# Mutating a minibinder against a Paenibacillus acyl carrier protein

The target is an acyl carrier protein from Paenibacillus.

Target sequence: MNITTIVEDAIRKVLEVPENHPLNEGLLENGINSLRFIQLVIELELQLDIEFSDEYLSEDNLSTITIEEFSNYIINNFGISNQG

Starting minibinder: SLRRRRRRRGGSGSREELVEELRDMLEDIFDRFEDDEKIITDILEELFEAFKRESDPEDVQIFIRVLRDVYRDYVRRMRYRERLRELLEAELA

Every structure and outcome here is a computed prediction, with no binding measurements behind it.

## Lys52Ala

Lys52Ala, in the binder's third helix, was predicted to be harmful. Lysine had formed a salt bridge with the target's Glu59, whereas alanine kept no lasting contact. Losing that charge pair probably mattered, though several other contacts also rearranged.

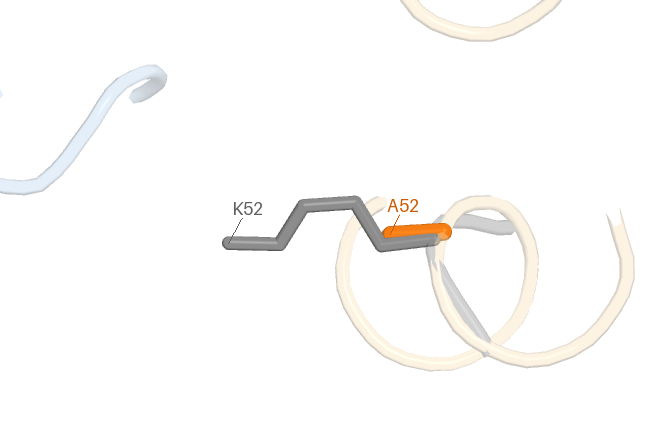
Lys52Ala with the old binder overlaid on the new pose, old side chain gray and new orange; target residues, blue in these close-ups, are too distant to appear. The close-ups each come from a single predicted structure, whose polar contacts are dashed; the text counts only contacts that most of the models share.

## Arg68Lys

Arg68Lys, in the fourth helix, made the design more likely to bind, by the model. Arginine had bridged to the target's Glu45 and Asp54, touched Leu57 and hydrogen-bonded to the Phe52 backbone. Lysine kept the Glu45 bridge, paired with Glu51 instead of Asp54, and lay against Ile38 and Ile42.

Its slimmer chain may better suit this hydrophobic patch edged with acids. The binder's Arg65 also gained a bridge to the target's Glu51. This mutant became the working design.

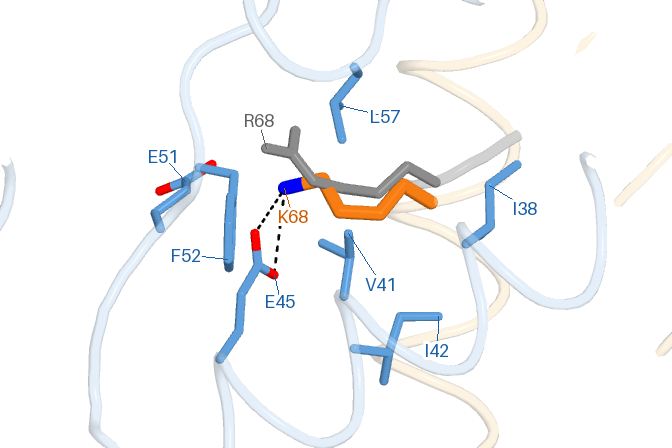
Arg68Lys among the target's Ile38, Ile42, Glu45, Glu51 and Leu57.

## Arg79Tyr

With Arg79Tyr, farther along the fourth helix, the model found binding much less likely. Arginine had paired with the target's Glu43, despite the like charge of Lys13 nearby. Tyrosine found no stable partner, suggesting that the salt bridge outweighed any repulsion.

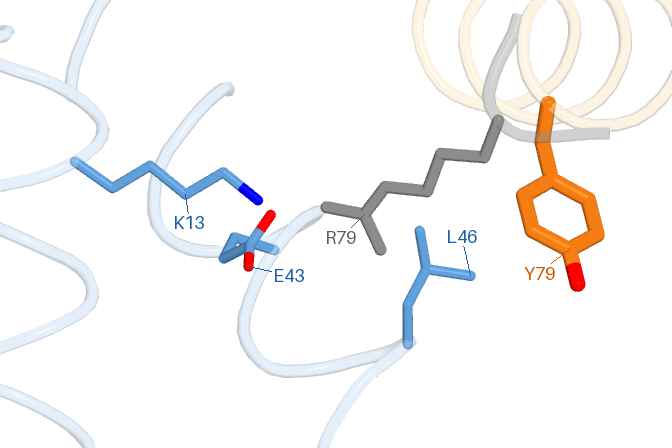
Arg79Tyr with the target's Lys13, Glu43 and Leu46.

## Lys68Glu

Lys68Glu was predicted to be very harmful. Glutamate still touched the target's Ile38 and reached Leu57, but lysine's two salt bridges gave way to a negative charge near the target's Glu45 and Asp54. Repulsion is the likely explanation, so the working design kept its lysine.

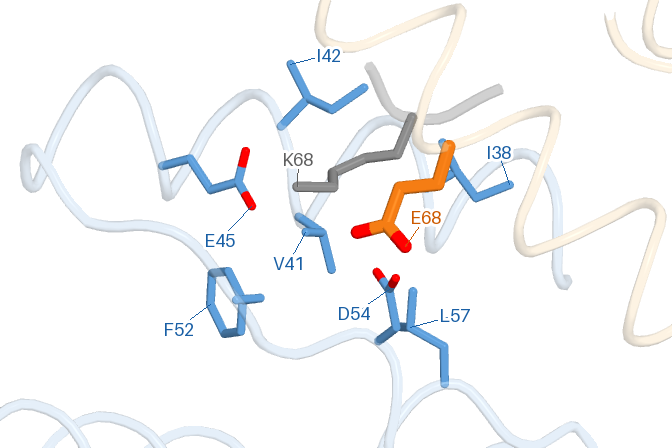
Lys68Glu near the target's Ile38, Glu45, Asp54 and Leu57.

## Arg79Phe

Arg79Phe left the design far less likely to bind, by the model. Unlike tyrosine, phenylalanine did settle against the target's Leu46, but it too gave up the bridge to Glu43. A hydrophobic contact apparently could not replace that charge pair.

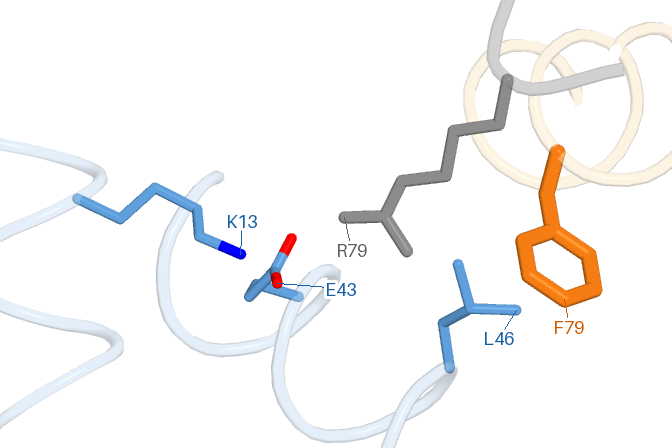
Arg79Phe beside the target's Lys13, Glu43 and Leu46.

## Leu44Gly, Gln61Arg, Leu67Phe and Lys68Glu

Together, Leu44Gly, Gln61Arg, Leu67Phe and Lys68Glu were predicted to be strongly harmful. The binder shifted on the target. Glycine only grazed the target's Leu35, where leucine had rested, and Arg61 lost glutamine's hydrogen bond to the Asp54 backbone. Phe67 contacted the target's Leu35 instead of Ile38, while Glu68 made no salt bridges.

Lys68Glu had fared badly alone and could account for the result, leaving the other mutations hard to judge.

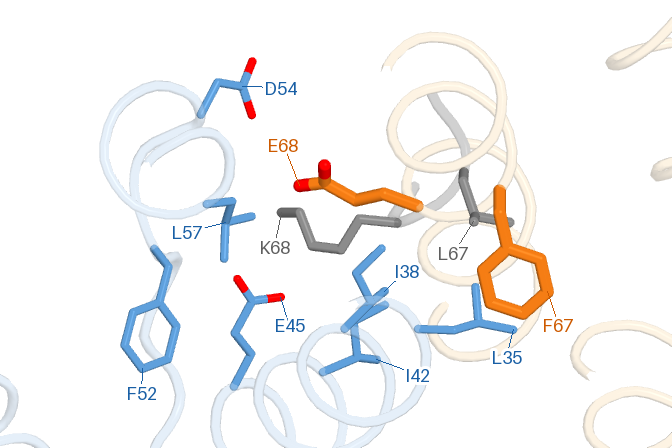
Lys68Glu and Leu67Phe with the target's Leu35, Ile38, Glu45 and Asp54.

## Gln61Asp, Tyr71Glu, Arg72Tyr and Arg76Ala

The model rated a mutant with Gln61Asp, Tyr71Glu, Arg72Tyr and Arg76Ala much less likely to bind. It could not place this binder reliably, so only the old contacts offer clues.

Tyr71 had covered the target's Leu35 and Ile42 and hydrogen-bonded to Gln39. Arg72 had bridged to the target's Glu45 and, like Arg76, touched Leu46. Adding two acids and removing two arginines plausibly suited this acidic surface poorly, though no single mutation can be blamed.

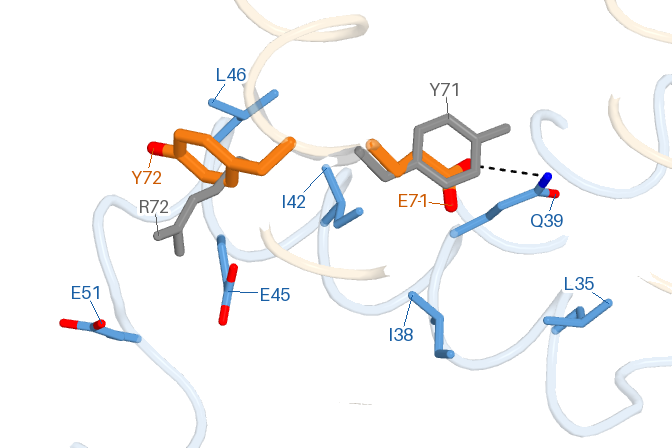
Arg72Tyr and Tyr71Glu with the target's Gln39, Ile42, Glu45 and Leu46.

## Gln61Leu, Tyr71Ala, Arg72Asp and Arg79Lys

Combining Gln61Leu, Tyr71Ala, Arg72Asp and Arg79Lys was predicted to be severely harmful. No dependable binding arrangement emerged. Alanine removed the ring that had lain over the target's Ile42, and aspartate replaced a positive partner of the target's Glu45 with a negative one. Either could have contributed, and the mild swap at binder position 79 cannot be judged separately.

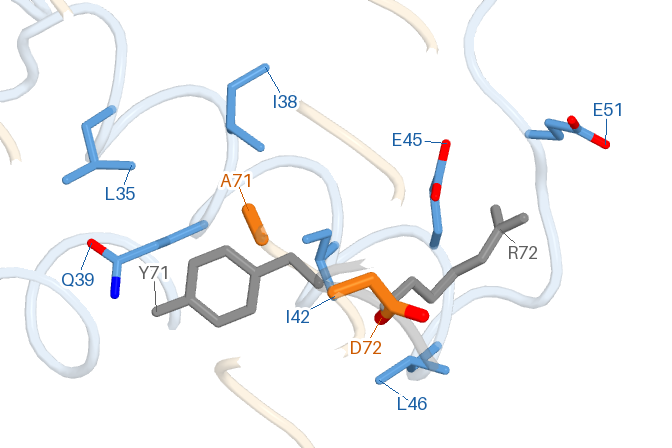
Arg72Asp and Tyr71Ala with the target's Gln39, Ile42, Glu45 and Leu46.

## Lys52Glu

By the model, Lys52Glu made binding less likely. In the working design, lysine hydrogen-bonded to the target's Ser34 and bridged to Glu59, while glutamate merely brushed Ser34. Since neutral alanine had also fared worse, the missing lysine contacts seem a simpler explanation than repulsion.

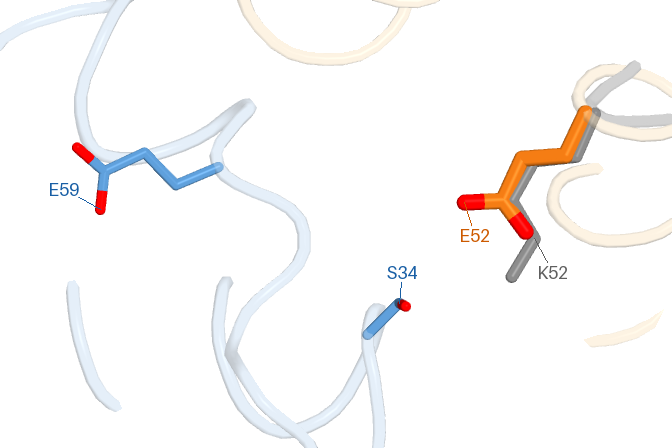
Lys52Glu with the target's Ser34 and Glu59.

## Thr41Leu, Lys52Asn, Arg72Gly and Val75His

Thr41Leu, Lys52Asn, Arg72Gly and Val75His were jointly predicted to be very harmful. The binder's placement became uncertain. The original residues had supplied salt bridges to the target's Glu59 and Glu45, plus contacts with Leu35, Ile42 and Leu46. Glycine also tends to destabilize helices, so several causes were possible.

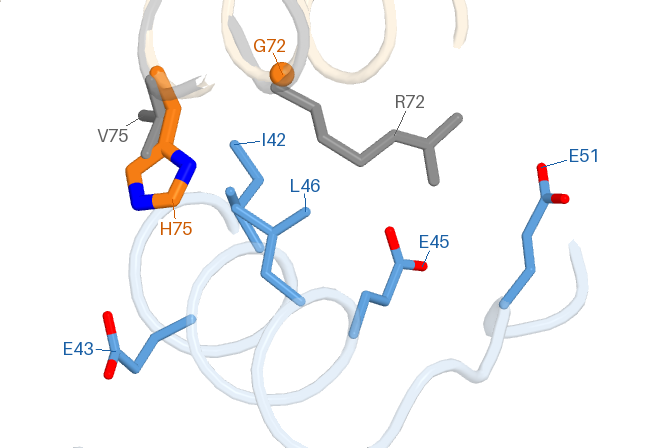
Val75His and Arg72Gly, overlaid on the earlier design's pose, near the target's Ile42, Glu45 and Leu46.

## Phe48Met, Gln61His, Arg65Val and Arg72Lys

A mutant carrying Phe48Met, Gln61His, Arg65Val and Arg72Lys was more likely to bind, by the model. Met48 retained contact with the target's Ser34 but not Leu35 or Ile38, while the binder's Ile64 now reached Ile38. His61 and Val65 both leaned against the target's Asp54, giving up a backbone hydrogen bond and salt bridges to Glu51 and Asp54. Lys72 preserved arginine's contacts with the target's Ile42, Leu46 and Glu45.

These contacts do not readily explain the gain, and no one mutation can take credit. They do suggest that Arg65's salt bridges were dispensable. All four mutations entered the working design.

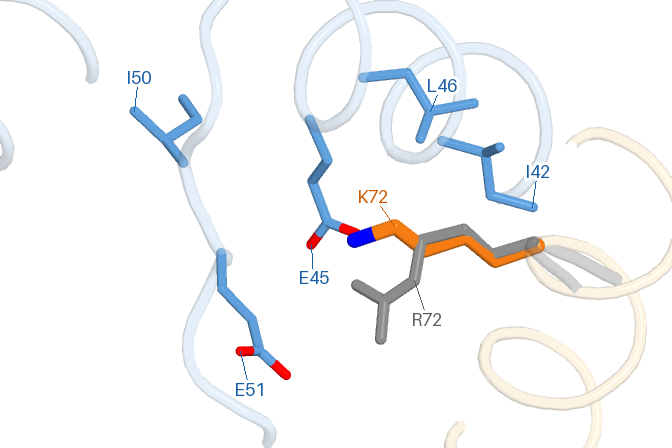
Arg72Lys with the target's Ile42, Glu45, Leu46 and Glu51.

## Glu45Asp

Glu45Asp, in the binder's third helix, was predicted to be harmless, with no clear gain. The shorter acid kept both the hydrogen bond to Asn33, in a target loop, and the contact with Leu35. Either length seemed adequate, and the working design retained glutamate.

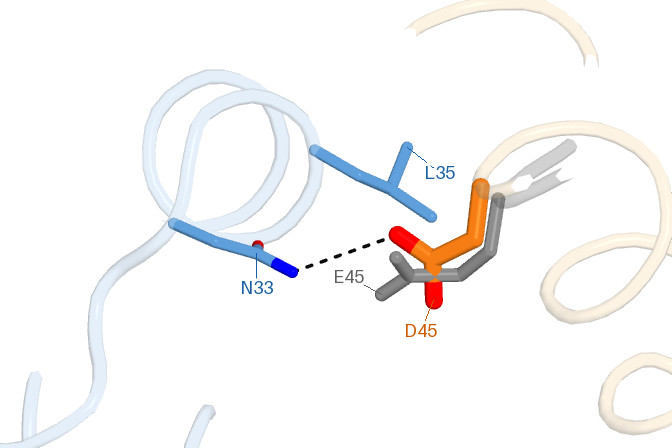
Glu45Asp beside the target's Asn33 and Leu35.

## Leu44Ala, Ile64Tyr, Val65Ser and Leu67Glu

With Leu44Ala, Ile64Tyr, Val65Ser and Leu67Glu, the design was far less likely to bind, by the model. No convincing complex was found. Leu44 had met the target's Leu35, Val65 its Asp54, and Ile64 and Leu67 its Ile38. Shrinking, enlarging and charging these hydrophobic side chains all at once probably spoiled the fit.

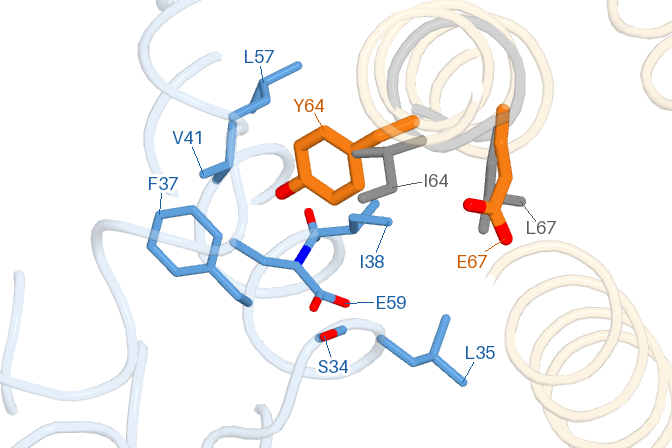
Ile64Tyr and Leu67Glu, overlaid on the earlier design's pose, around the target's Leu35 and Ile38.

## Val65Ile

Val65Ile left the predicted likelihood of binding about the same. Isoleucine rested against the target's Asp54 as valine had, although the binder's His61 lost its contact there. The extra carbon offered no evident benefit, so valine stayed.

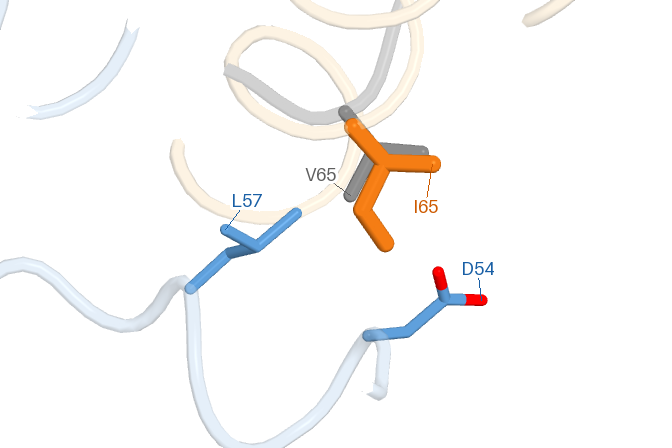
Val65Ile with the target's Asp54 and Leu57.

## Glu45Arg, Ile64Arg, Arg76Phe and Arg79Glu

The combination of Glu45Arg, Ile64Arg, Arg76Phe and Arg79Glu was predicted to be highly harmful. Arg64 gained a salt bridge to the target's Asp54 but gave up Ile38. Arg45 lost the target's Asn33 and Leu35, Glu79 lost the bridge to Glu43, and Phe76 made no consistent contact where arginine had only skimmed Leu46. One new charge pair apparently could not offset the combined losses.

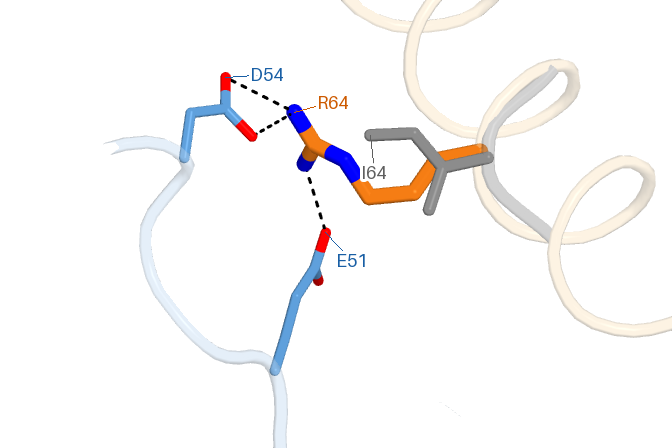
Ile64Arg near the target's Glu51 and Asp54, with the old binder overlaid on the new pose.

## Met48Asn, His61Lys, Lys68Asp and Val75Phe

Met48Asn, His61Lys, Lys68Asp and Val75Phe together made binding much less likely, by the model. The complex could not be predicted with confidence. Aspartate replaced the lysine that had paired with the target's Glu45 and Glu51, echoing Lys68Glu. The other mutations altered residues touching the target's Ser34, Asp54, Ile42 and Leu46, and may also have contributed.

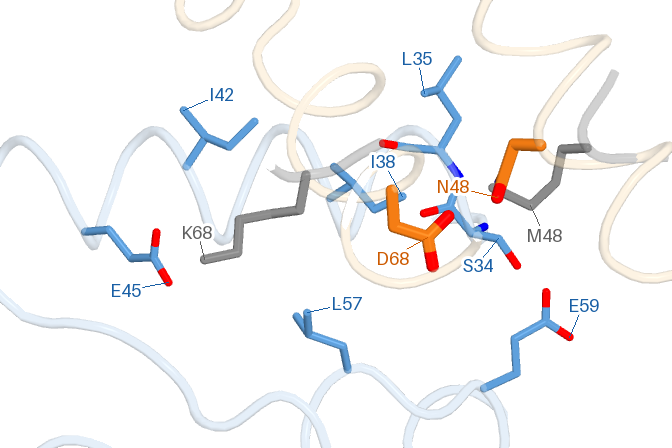
Lys68Asp and Met48Asn, overlaid on the earlier design's pose, with the target's Ser34, Ile38, Ile42 and Glu45.

## The final design

The best design combined Arg68Lys with Phe48Met, Gln61His, Arg65Val and Arg72Lys. By the model, it was far more likely to bind than the start, and its interface was confidently predicted.

Final sequence: SLRRRRRRRGGSGSREELVEELRDMLEDIFDRFEDDEKIITDILEELMEAFKRESDPEDVHIFIVVLKDVYKDYVRRMRYRERLRELLEAELA

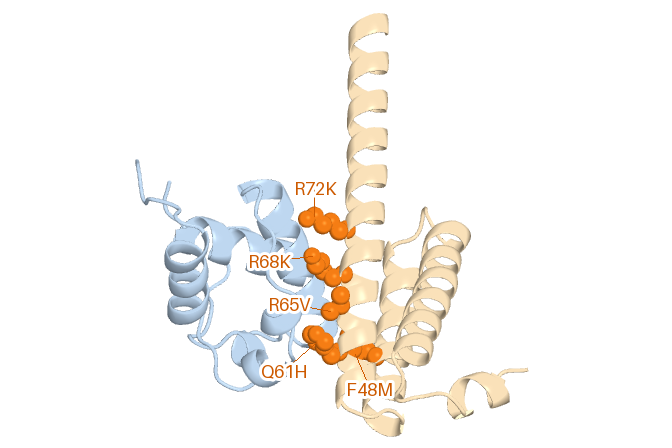
The final complex, with the target pale blue, the binder pale orange and side chains that differ from the start as orange spheres.

## What this target wants

The predictions favor long, positively charged side chains facing the target's acids. Single mutations support the binder's Lys68 against the target's Glu45 and Glu51, Arg79 against Glu43, and Lys52 against Glu59. Binder position 72 kept its bridge to the target's Glu45 with either lysine or arginine.

Between those charges, the favored design covers the target's hydrophobic ridge: the binder's Thr41 and Leu44 meet Leu35, Ile64 and Leu67 meet Ile38, and Tyr71 and Val75 meet Ile42, with Tyr71 also hydrogen-bonding to Gln39. These positions changed only in groups, so their individual importance is less certain.

There is modelled room for either acid at binder position 45, and for valine or isoleucine at 65. The predictions argue against an acid at 68, an aromatic ring in place of Arg79, and alanine or glutamate in place of Lys52.